# Nanobody variants against bacterial ribosome-binding factor A

Target, ribosome-binding factor A: MAVPRSLKVGDLLKHEISNIMLREIKDPRVKFSTITAVKVSNDLKNAWVYISVMAEEEEKASELQALNHAESFVRNLLKTRVTLKYIPHLEFRLDETLDYAEKIERLIDQIKKEDV

Starting nanobody, numbered sequentially along the chain: EVQLVESGGGVVQPGGSLRLSCAASGFTFSRYRMYWYRQAAGIERELIAAITSLGKTKYVDSVKGRFTISRDNSENTMYLQMNSLRAEDTGLYYCARILKKDSISLSDEDYIWGQGTLVTVSS

Predicted structure:
């Protein structure tokens, strides 16, 4: 069974946006962020970019707003890196699944330290 | 007043080690993510490491495995342990905190910087 084109485009964009964030964006809030998934609409016009940011809750909204403000900059760099006929418009969203796992690990570590 | 003060720089031979300190005052240090940058002569400042308020760390590839960032929130101090130093590590080392901004186009005015501490790696 063939893989849907939206999934193939999502995988391609995940790799290329990750490289752009690492190499082209100097803001350390972005540089240390991780893209966890890219979901592309069936018509290939929109992409949702899920990120895990290295930030506490107070700063997450500001970082997300900064990334979305830069959407056209990132999209323009994609035009030079991929051979798609149409580059989807990007929307960055938080993926908090990894942050939850890290909180659980810290709680487990704290419990181990308190066992005497 | 908000202030960051670096110390611990010096002259060291290749392969040597140094430990830098960043003393913070004038803000609730324990609530903020902190950064180390460095600057070689004639080059823009380079991000090298970050640490969150809860102690999660990230490094650029050029220092990963050789440098360790840490913090002591009870002493309002951040540290950078630098091992296996190389000539290319020579430069002025700064600690920094980002002021909140909703743009990814940061300039020096968007940070709180220390004065820097000089690290020279030479034989």

All structures were predicted, and each binding outcome was computed from them rather than measured.

## 1. Lys58→Ile

The CDR2 edit Lys58→Ile was predicted to weaken binding greatly, and the starting nanobody remained the template. The lysine had rested against target Phe32 and Met54, whereas the variant could not be placed reliably on the target. Although isoleucine is hydrophobic, its shorter, branched side chain may have fitted this patch less well than the flexible carbon chain of lysine.

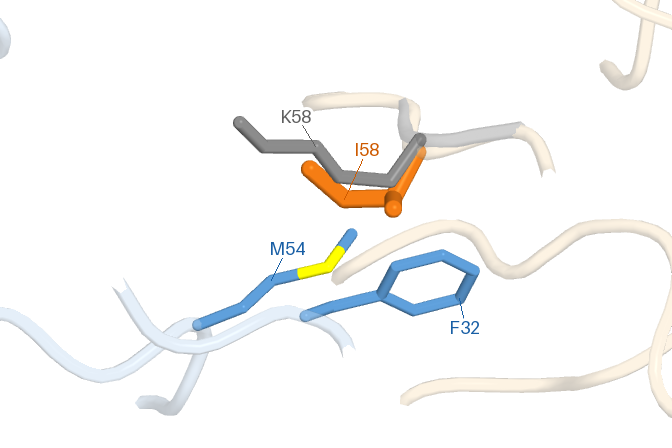
Lys58→Ile laid onto the earlier pose, with the old side chain gray, the new one orange and target Phe32 and Met54 blue. Here and below, any dashes link polar atoms that lie close in one sampled model; the text counts only contacts that most of the models share.

## 2. Leu106→Tyr

With Leu106→Tyr in CDR3, computed binding stayed about level, and the edit was not kept. Leucine had touched target Asp27, while tyrosine lay against target Phe73. Contacts also appeared elsewhere, including a main-chain hydrogen bond between binder Ser105 and target Asp27, but the rearrangement brought no clear advantage.

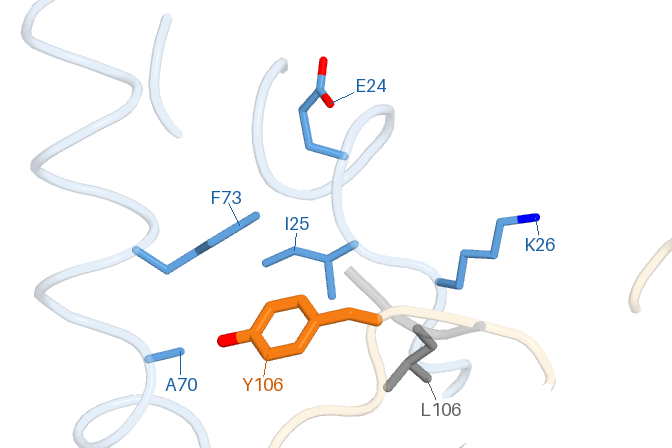
Leu106→Tyr near target Ile25, Lys26 and Phe73, with the old binder laid onto the new pose.

## 3. Leu54→Gln

Leu54→Gln in CDR2 left the modelled interaction essentially as strong as before, so the template stood. The leucine had met target Glu56 and Arg106, and glutamine found no lasting partner. Those leucine contacts therefore seemed to contribute little in the starting nanobody.

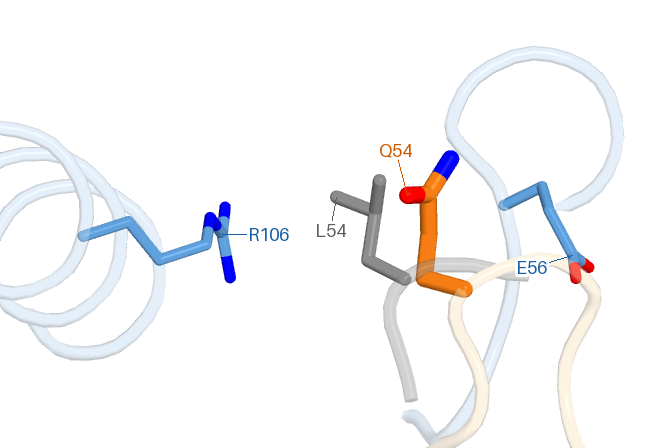
Leu54→Gln beside target Glu56 and Arg106.

## 4. Leu106→Pro

The design carrying Leu106→Pro was predicted to bind far more weakly and was set aside. The leucine had lain against target Asp27, but with proline no dependable complex emerged. Since tyrosine had been tolerated here, the likely cause was the proline ring, which restricts the backbone, removes its amide hydrogen and may have distorted CDR3.

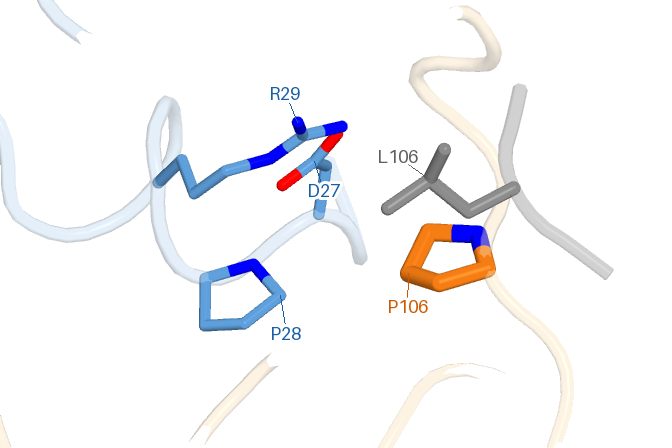
Leu106→Pro with target Asp27, Pro28 and Arg29.

## 5. Leu54→Ser

Leu54→Ser made no appreciable difference to predicted binding and was not adopted. The serine formed a hydrogen bond to target Glu56 in place of leucine's packing against target Glu56 and Arg106. On this template, a small polar residue apparently served as well as a larger hydrophobic one.

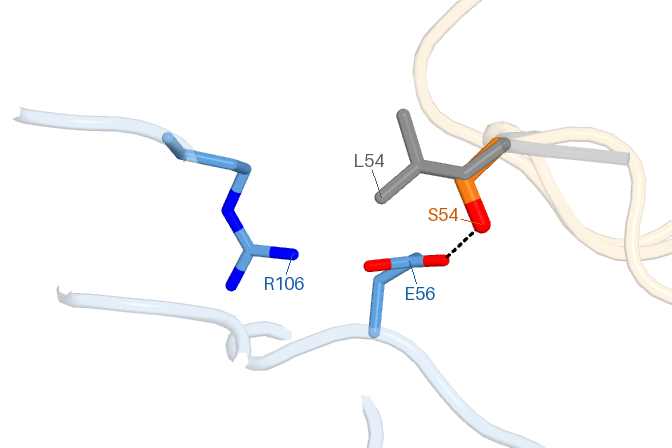
Leu54→Ser next to target Glu56 and Arg106.

## 6. Lys101→Pro

The modelled interaction got stronger with Lys101→Pro in CDR3, and this design became the template. Both residues hydrogen-bonded to target Arg29 through the backbone, which proline can still do with its carbonyl oxygen. The ring may have held the loop in a shape suited to that bond.

Other contacts shifted too, leaving the cause uncertain. Binder Leu47 reached target Lys31, and binder Arg33 left target Ala55 and came against the similarly charged target Arg29. Binder Ile104 and Leu106 lost touch with target Ile25 and Asp27, respectively.

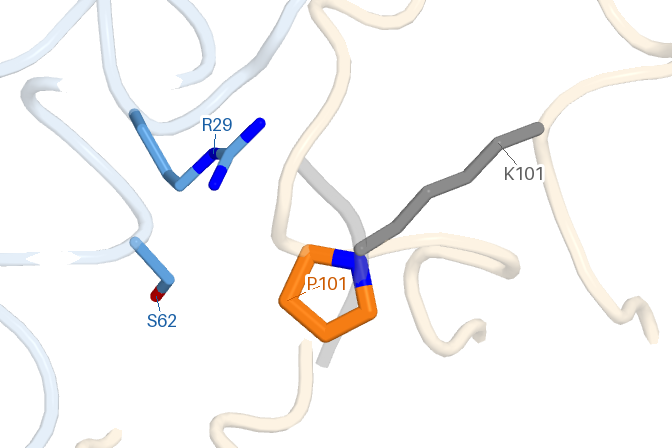
Lys101→Pro alongside target Arg29 and Ser62.

## 7. Ser53→Thr

Computed binding went down with Ser53→Thr in CDR2, and serine was retained. It had hydrogen-bonded to target Glu59 through both its backbone and its hydroxyl. Threonine kept only the side-chain bond, and binder Asp102 parted from target Gln65. The added methyl group perhaps prevented the loop from settling as closely around the glutamate.

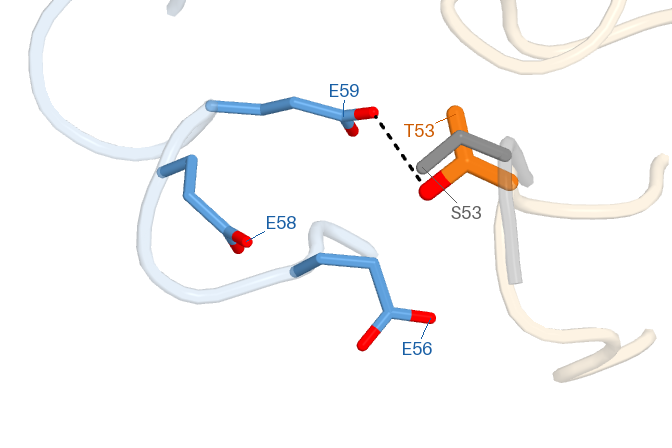
Ser53→Thr among target Glu56, Glu58 and Glu59.

## 8. Leu54→Ser

On the template containing Pro101, Leu54→Ser was expected to hurt binding and was dropped. Leucine had contacted target Glu56, but this time serine held no steady contact. Binder Ser53 also lost a hydrogen bond to target Glu59, and binder Asp102 its contact with target Gln65. The same edit had been neutral in design 5, suggesting that the leucine mattered more once the surrounding contacts had shifted.

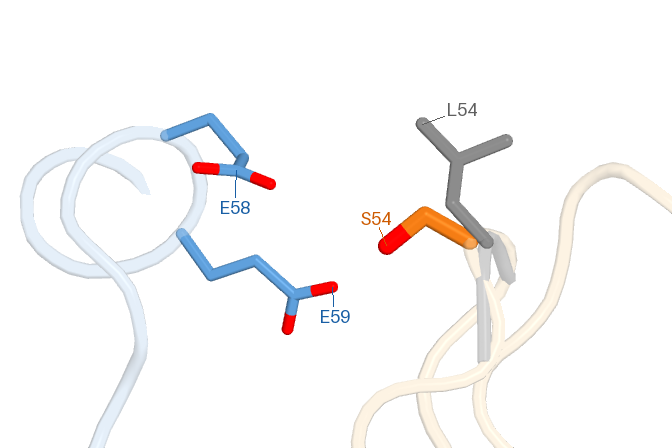
Leu54→Ser near target Glu58 and Glu59, with the old binder superimposed on the new pose.

## 9. Arg33→Lys

Arg33→Lys in CDR1 was predicted to strengthen binding and joined Pro101 in the template. Arginine had formed salt bridges with target Glu59 and Glu63, but had also pressed close to the positive target Arg29. Lysine preserved the Glu63 bridge, the packing against Glu59 and a hydrogen bond to the backbone of target Met54, while staying clear of Arg29. Relief of that repulsion plausibly outweighed the lost Glu59 salt bridge.

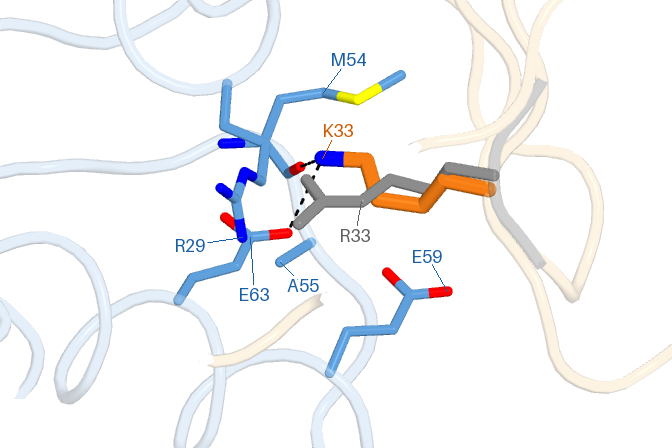
Arg33→Lys with target Arg29, Met54, Glu59 and Glu63.

## 10. Ile104→Arg

After Ile104→Arg in CDR3, the modelled interaction got much weaker, and the template was unchanged. Isoleucine had nestled against target Asp27, Leu67 and Ala70, whereas arginine lay against target His69. Binder Lys33 and Ser53 lost their hold on target Glu59, and new contacts from binder Leu106 and Tyr111 to target Asp27 did not compensate. A long, charged side chain was probably unable to occupy the largely nonpolar site.

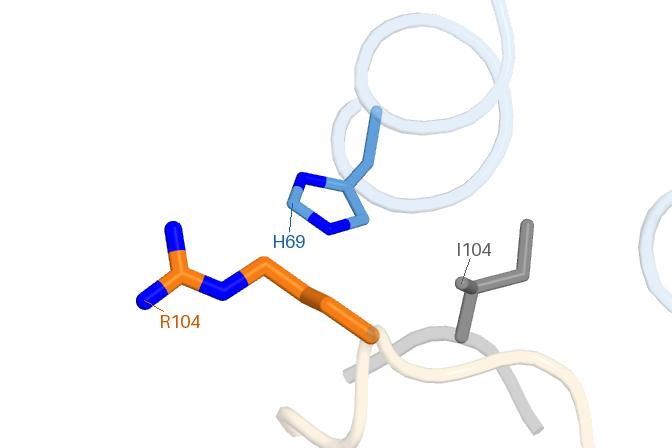
Ile104→Arg beside target His69, with the old binder laid onto the new pose.

## 11. Asp102→Pro

The Asp102→Pro design was predicted to bind more weakly and was not carried forward. This CDR3 aspartate had touched target Gln65 and made a backbone hydrogen bond to target His69. Proline instead met target Arg29, Glu63 and Ala66. Its loop neighbours gained contacts, but binder Lys33 and Ser53 lost contacts with target Glu59, as did binder Leu47 with target Lys31. Reshaping CDR3 here seemed to come at the expense of the remaining interface.

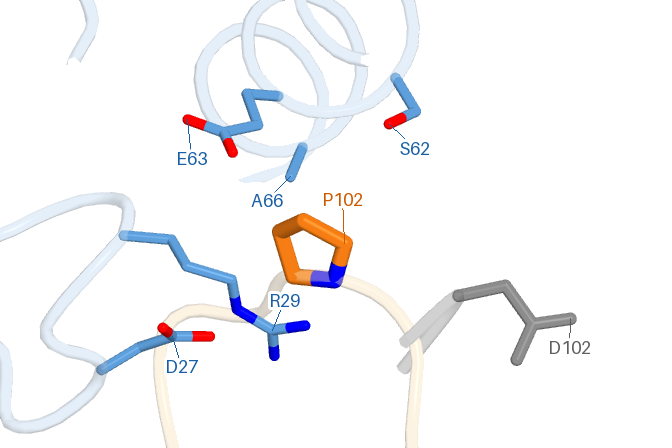
Asp102→Pro near target Arg29, Glu63 and Ala66, with the old binder overlaid on the new pose.

## 12. Leu54→Asn

Leu54→Asn lowered computed binding, so leucine stayed in the template. Asparagine lay against target Glu56 just as leucine had, and the contacts did not explain the decline. The result did agree with design 8, where another polar replacement was unfavorable in a binder carrying Pro101.

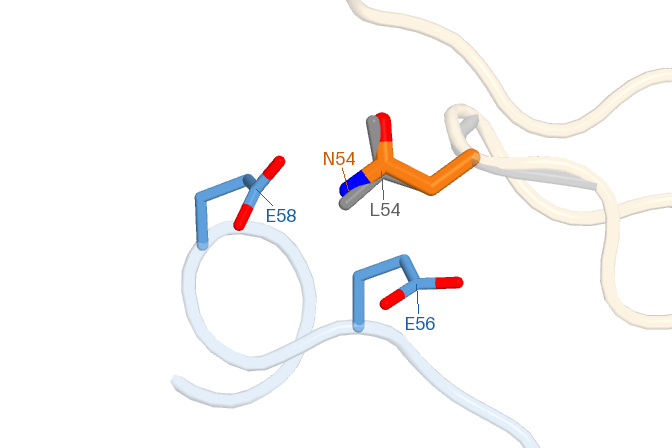
Leu54→Asn near target Glu56 and Glu58, with the old binder laid onto the new pose.

## 13. Thr57→Ser

Thr57→Ser in CDR2 was expected neither to help nor to hurt binding, and was left out. Both residues only grazed target Met54. With so little involvement in the interface, the threonine methyl group was apparently dispensable.

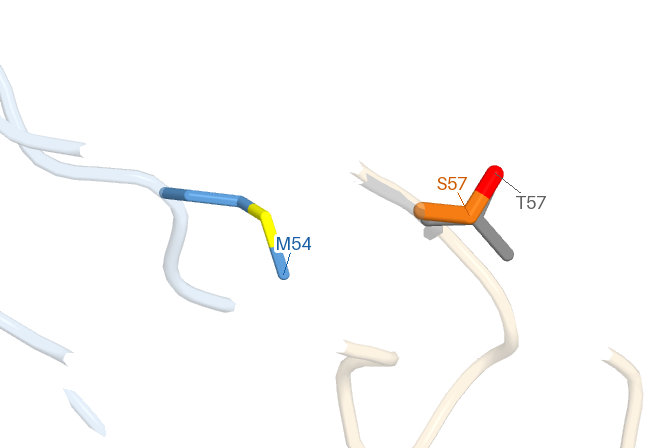
Thr57→Ser beside target Met54.

## 14. Ala50→Ile

Computed binding fell sharply with Ala50→Ile in CDR2, and alanine was kept. Its methyl group had sat against target Phe32, while the variant yielded no trustworthy bound arrangement. Binder Leu47 and Lys58 also gathered around that aromatic ring, so there was probably too little room for a bulky, branched residue.

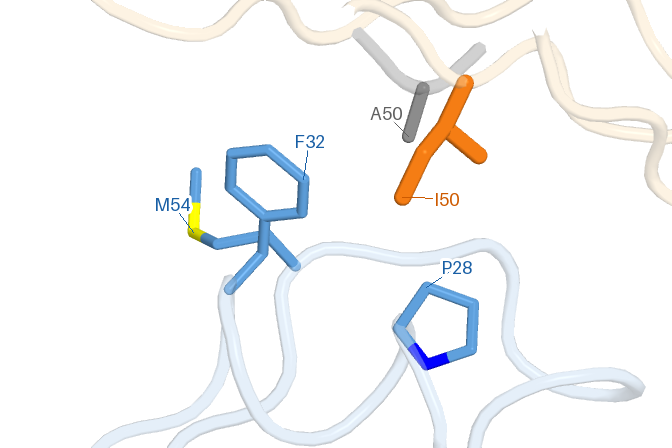
Ala50→Ile with target Pro28, Phe32 and Met54.

## 15. Tyr111→Gly

Tyr111→Gly in CDR3 was predicted to weaken binding substantially and was rejected. The tyrosine had leaned against target Pro28, but glycine made no persistent contact. Binder Lys33 and Ser53 also disengaged from target Glu59, although binder Lys100 gained a backbone hydrogen bond to target Arg29. Aromatic rings pair well with proline, and losing that surface, perhaps along with some loop rigidity, could account for the drop.

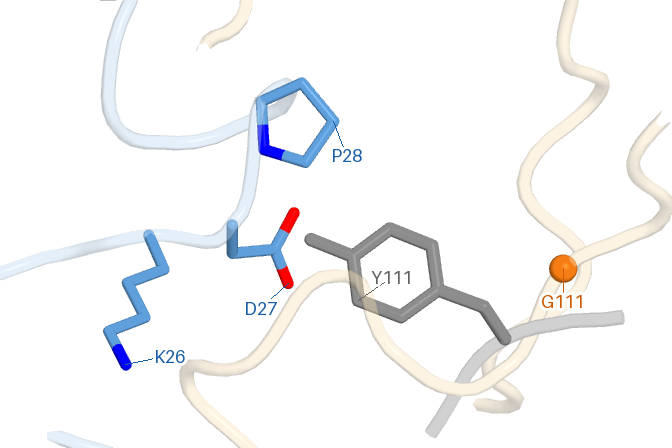
Tyr111→Gly opposite target Lys26, Asp27 and Pro28.

## 16. Tyr35→Asn

With Tyr35→Asn in CDR1, the nanobody was predicted to bind much more weakly, and the edit was discarded. This tyrosine had also contacted target Pro28, and without it the binder's position became uncertain. The small, polar asparagine presumably could neither reach nor cover the proline as the aromatic ring had.

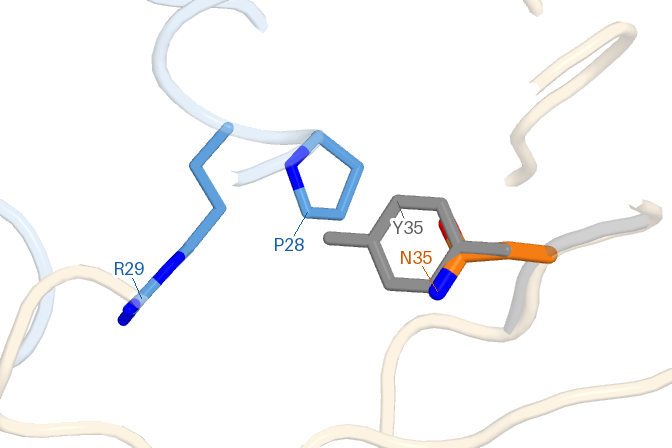
Tyr35→Asn laid onto the earlier pose, near target Pro28 and Arg29.

## 17. Ile98→Glu

Ile98→Glu in CDR3 was expected to hurt binding severely, so the template kept isoleucine. That side chain had fitted against target Pro28 and Arg29, and the variant had no well-defined binding mode. Although glutamate can pair with arginine, the cost of burying a charge beside the nonpolar proline probably exceeded any attraction.

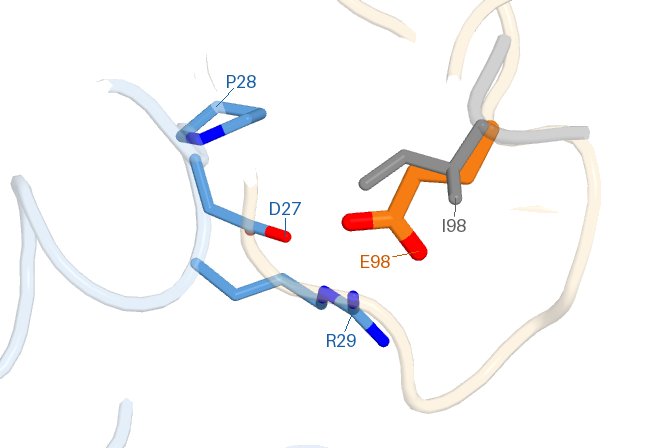
Ile98→Glu superimposed on the earlier pose, with target Asp27, Pro28 and Arg29.

## 18. Thr52→Asn

The modelled interaction became far weaker with Thr52→Asn in CDR2, which was not retained. Threonine had lain along target Met54, Ala55 and Glu56 and hydrogen-bonded to the glutamate. No reliable complex was obtained for comparison. Asparagine can also donate hydrogen bonds, so the compact shape and methyl group of threonine may have been what the site required.

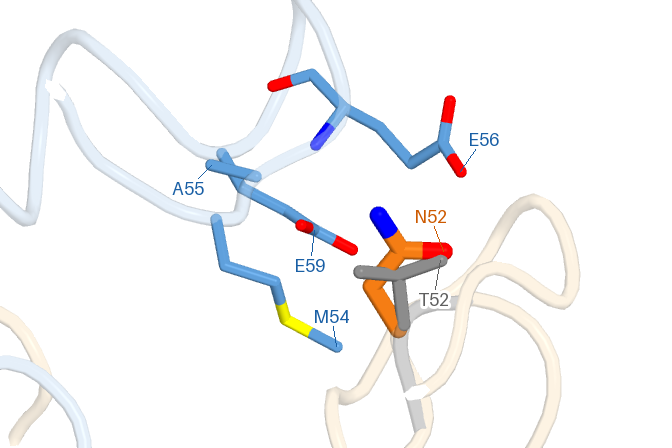
Thr52→Asn laid onto the earlier pose, beside target Met54, Ala55 and Glu56.

## 19. Ser105→Val

The design with Ser105→Val in CDR3 was predicted to bind more tightly and became the template. Serine had engaged only target Asp27, partly through its hydroxyl. Valine gave up that side-chain bond but spread its contacts across target Lys26, Asp27 and Pro28, kept the backbone hydrogen bond to Asp27 and added a main-chain pairing with it. Binder Asp102 also gained a main-chain bond with target Ala66. Valine's nonpolar surface and preference for an extended backbone may both have suited this target loop.

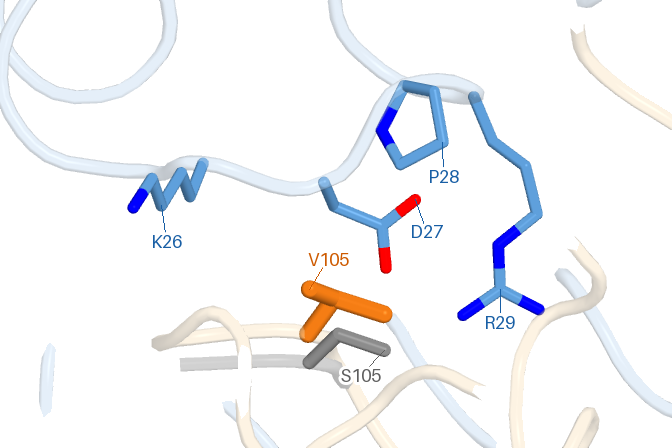
Ser105→Val along target Lys26, Asp27, Pro28 and Arg29.

## The resulting design and the target's preferences

The best design of the series carried Arg33→Lys + Lys101→Pro + Ser105→Val. It was predicted to bind far more tightly than the starting nanobody, and its interface was modelled with confidence.

Final sequence: EVQLVESGGGVVQPGGSLRLSCAASGFTFSRYKMYWYRQAAGIERELIAAITSLGKTKYVDSVKGRFTISRDNSENTMYLQMNSLRAEDTGLYYCARILKPDSIVLSDEDYIWGQGTLVTVSS

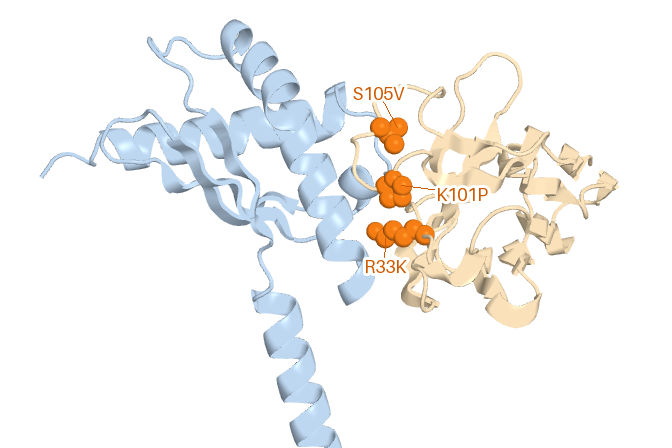
The whole final complex, with the target pale blue, the binder pale orange and the side chains from Arg33→Lys + Lys101→Pro + Ser105→Val as orange spheres.

The predictions favored close, largely nonpolar packing around target Pro28 and Phe32. Binder Tyr35, Ile98 and Tyr111 supplied aromatic and aliphatic surfaces for the proline, while the phenylalanine was better served by a small residue at binder position 50 and the long lysine chain at 58. Hydrophobic binder Ile104 extended this packing to the target helix around Ala70.

The acidic patch of target Glu56, Glu59 and Glu63 favored precisely sized polar partners: binder Thr52 and Ser53 for hydrogen bonds, and binder Lys33 for a salt bridge that avoided target Arg29. In CDR3, the preferred Pro101 and Val105 combined restricted backbones with backbone hydrogen bonds to target Arg29 and Asp27, respectively.

The binder tolerated serine at 57 and tyrosine at 106, but accepted polar replacements at 54 only on the starting template. The predictions argued against charge at binder positions 98 and 104, extra bulk at 50 and 53, asparagine at 52, isoleucine at 58, loss of the rings at 35 and 111, and proline at 102 or 106.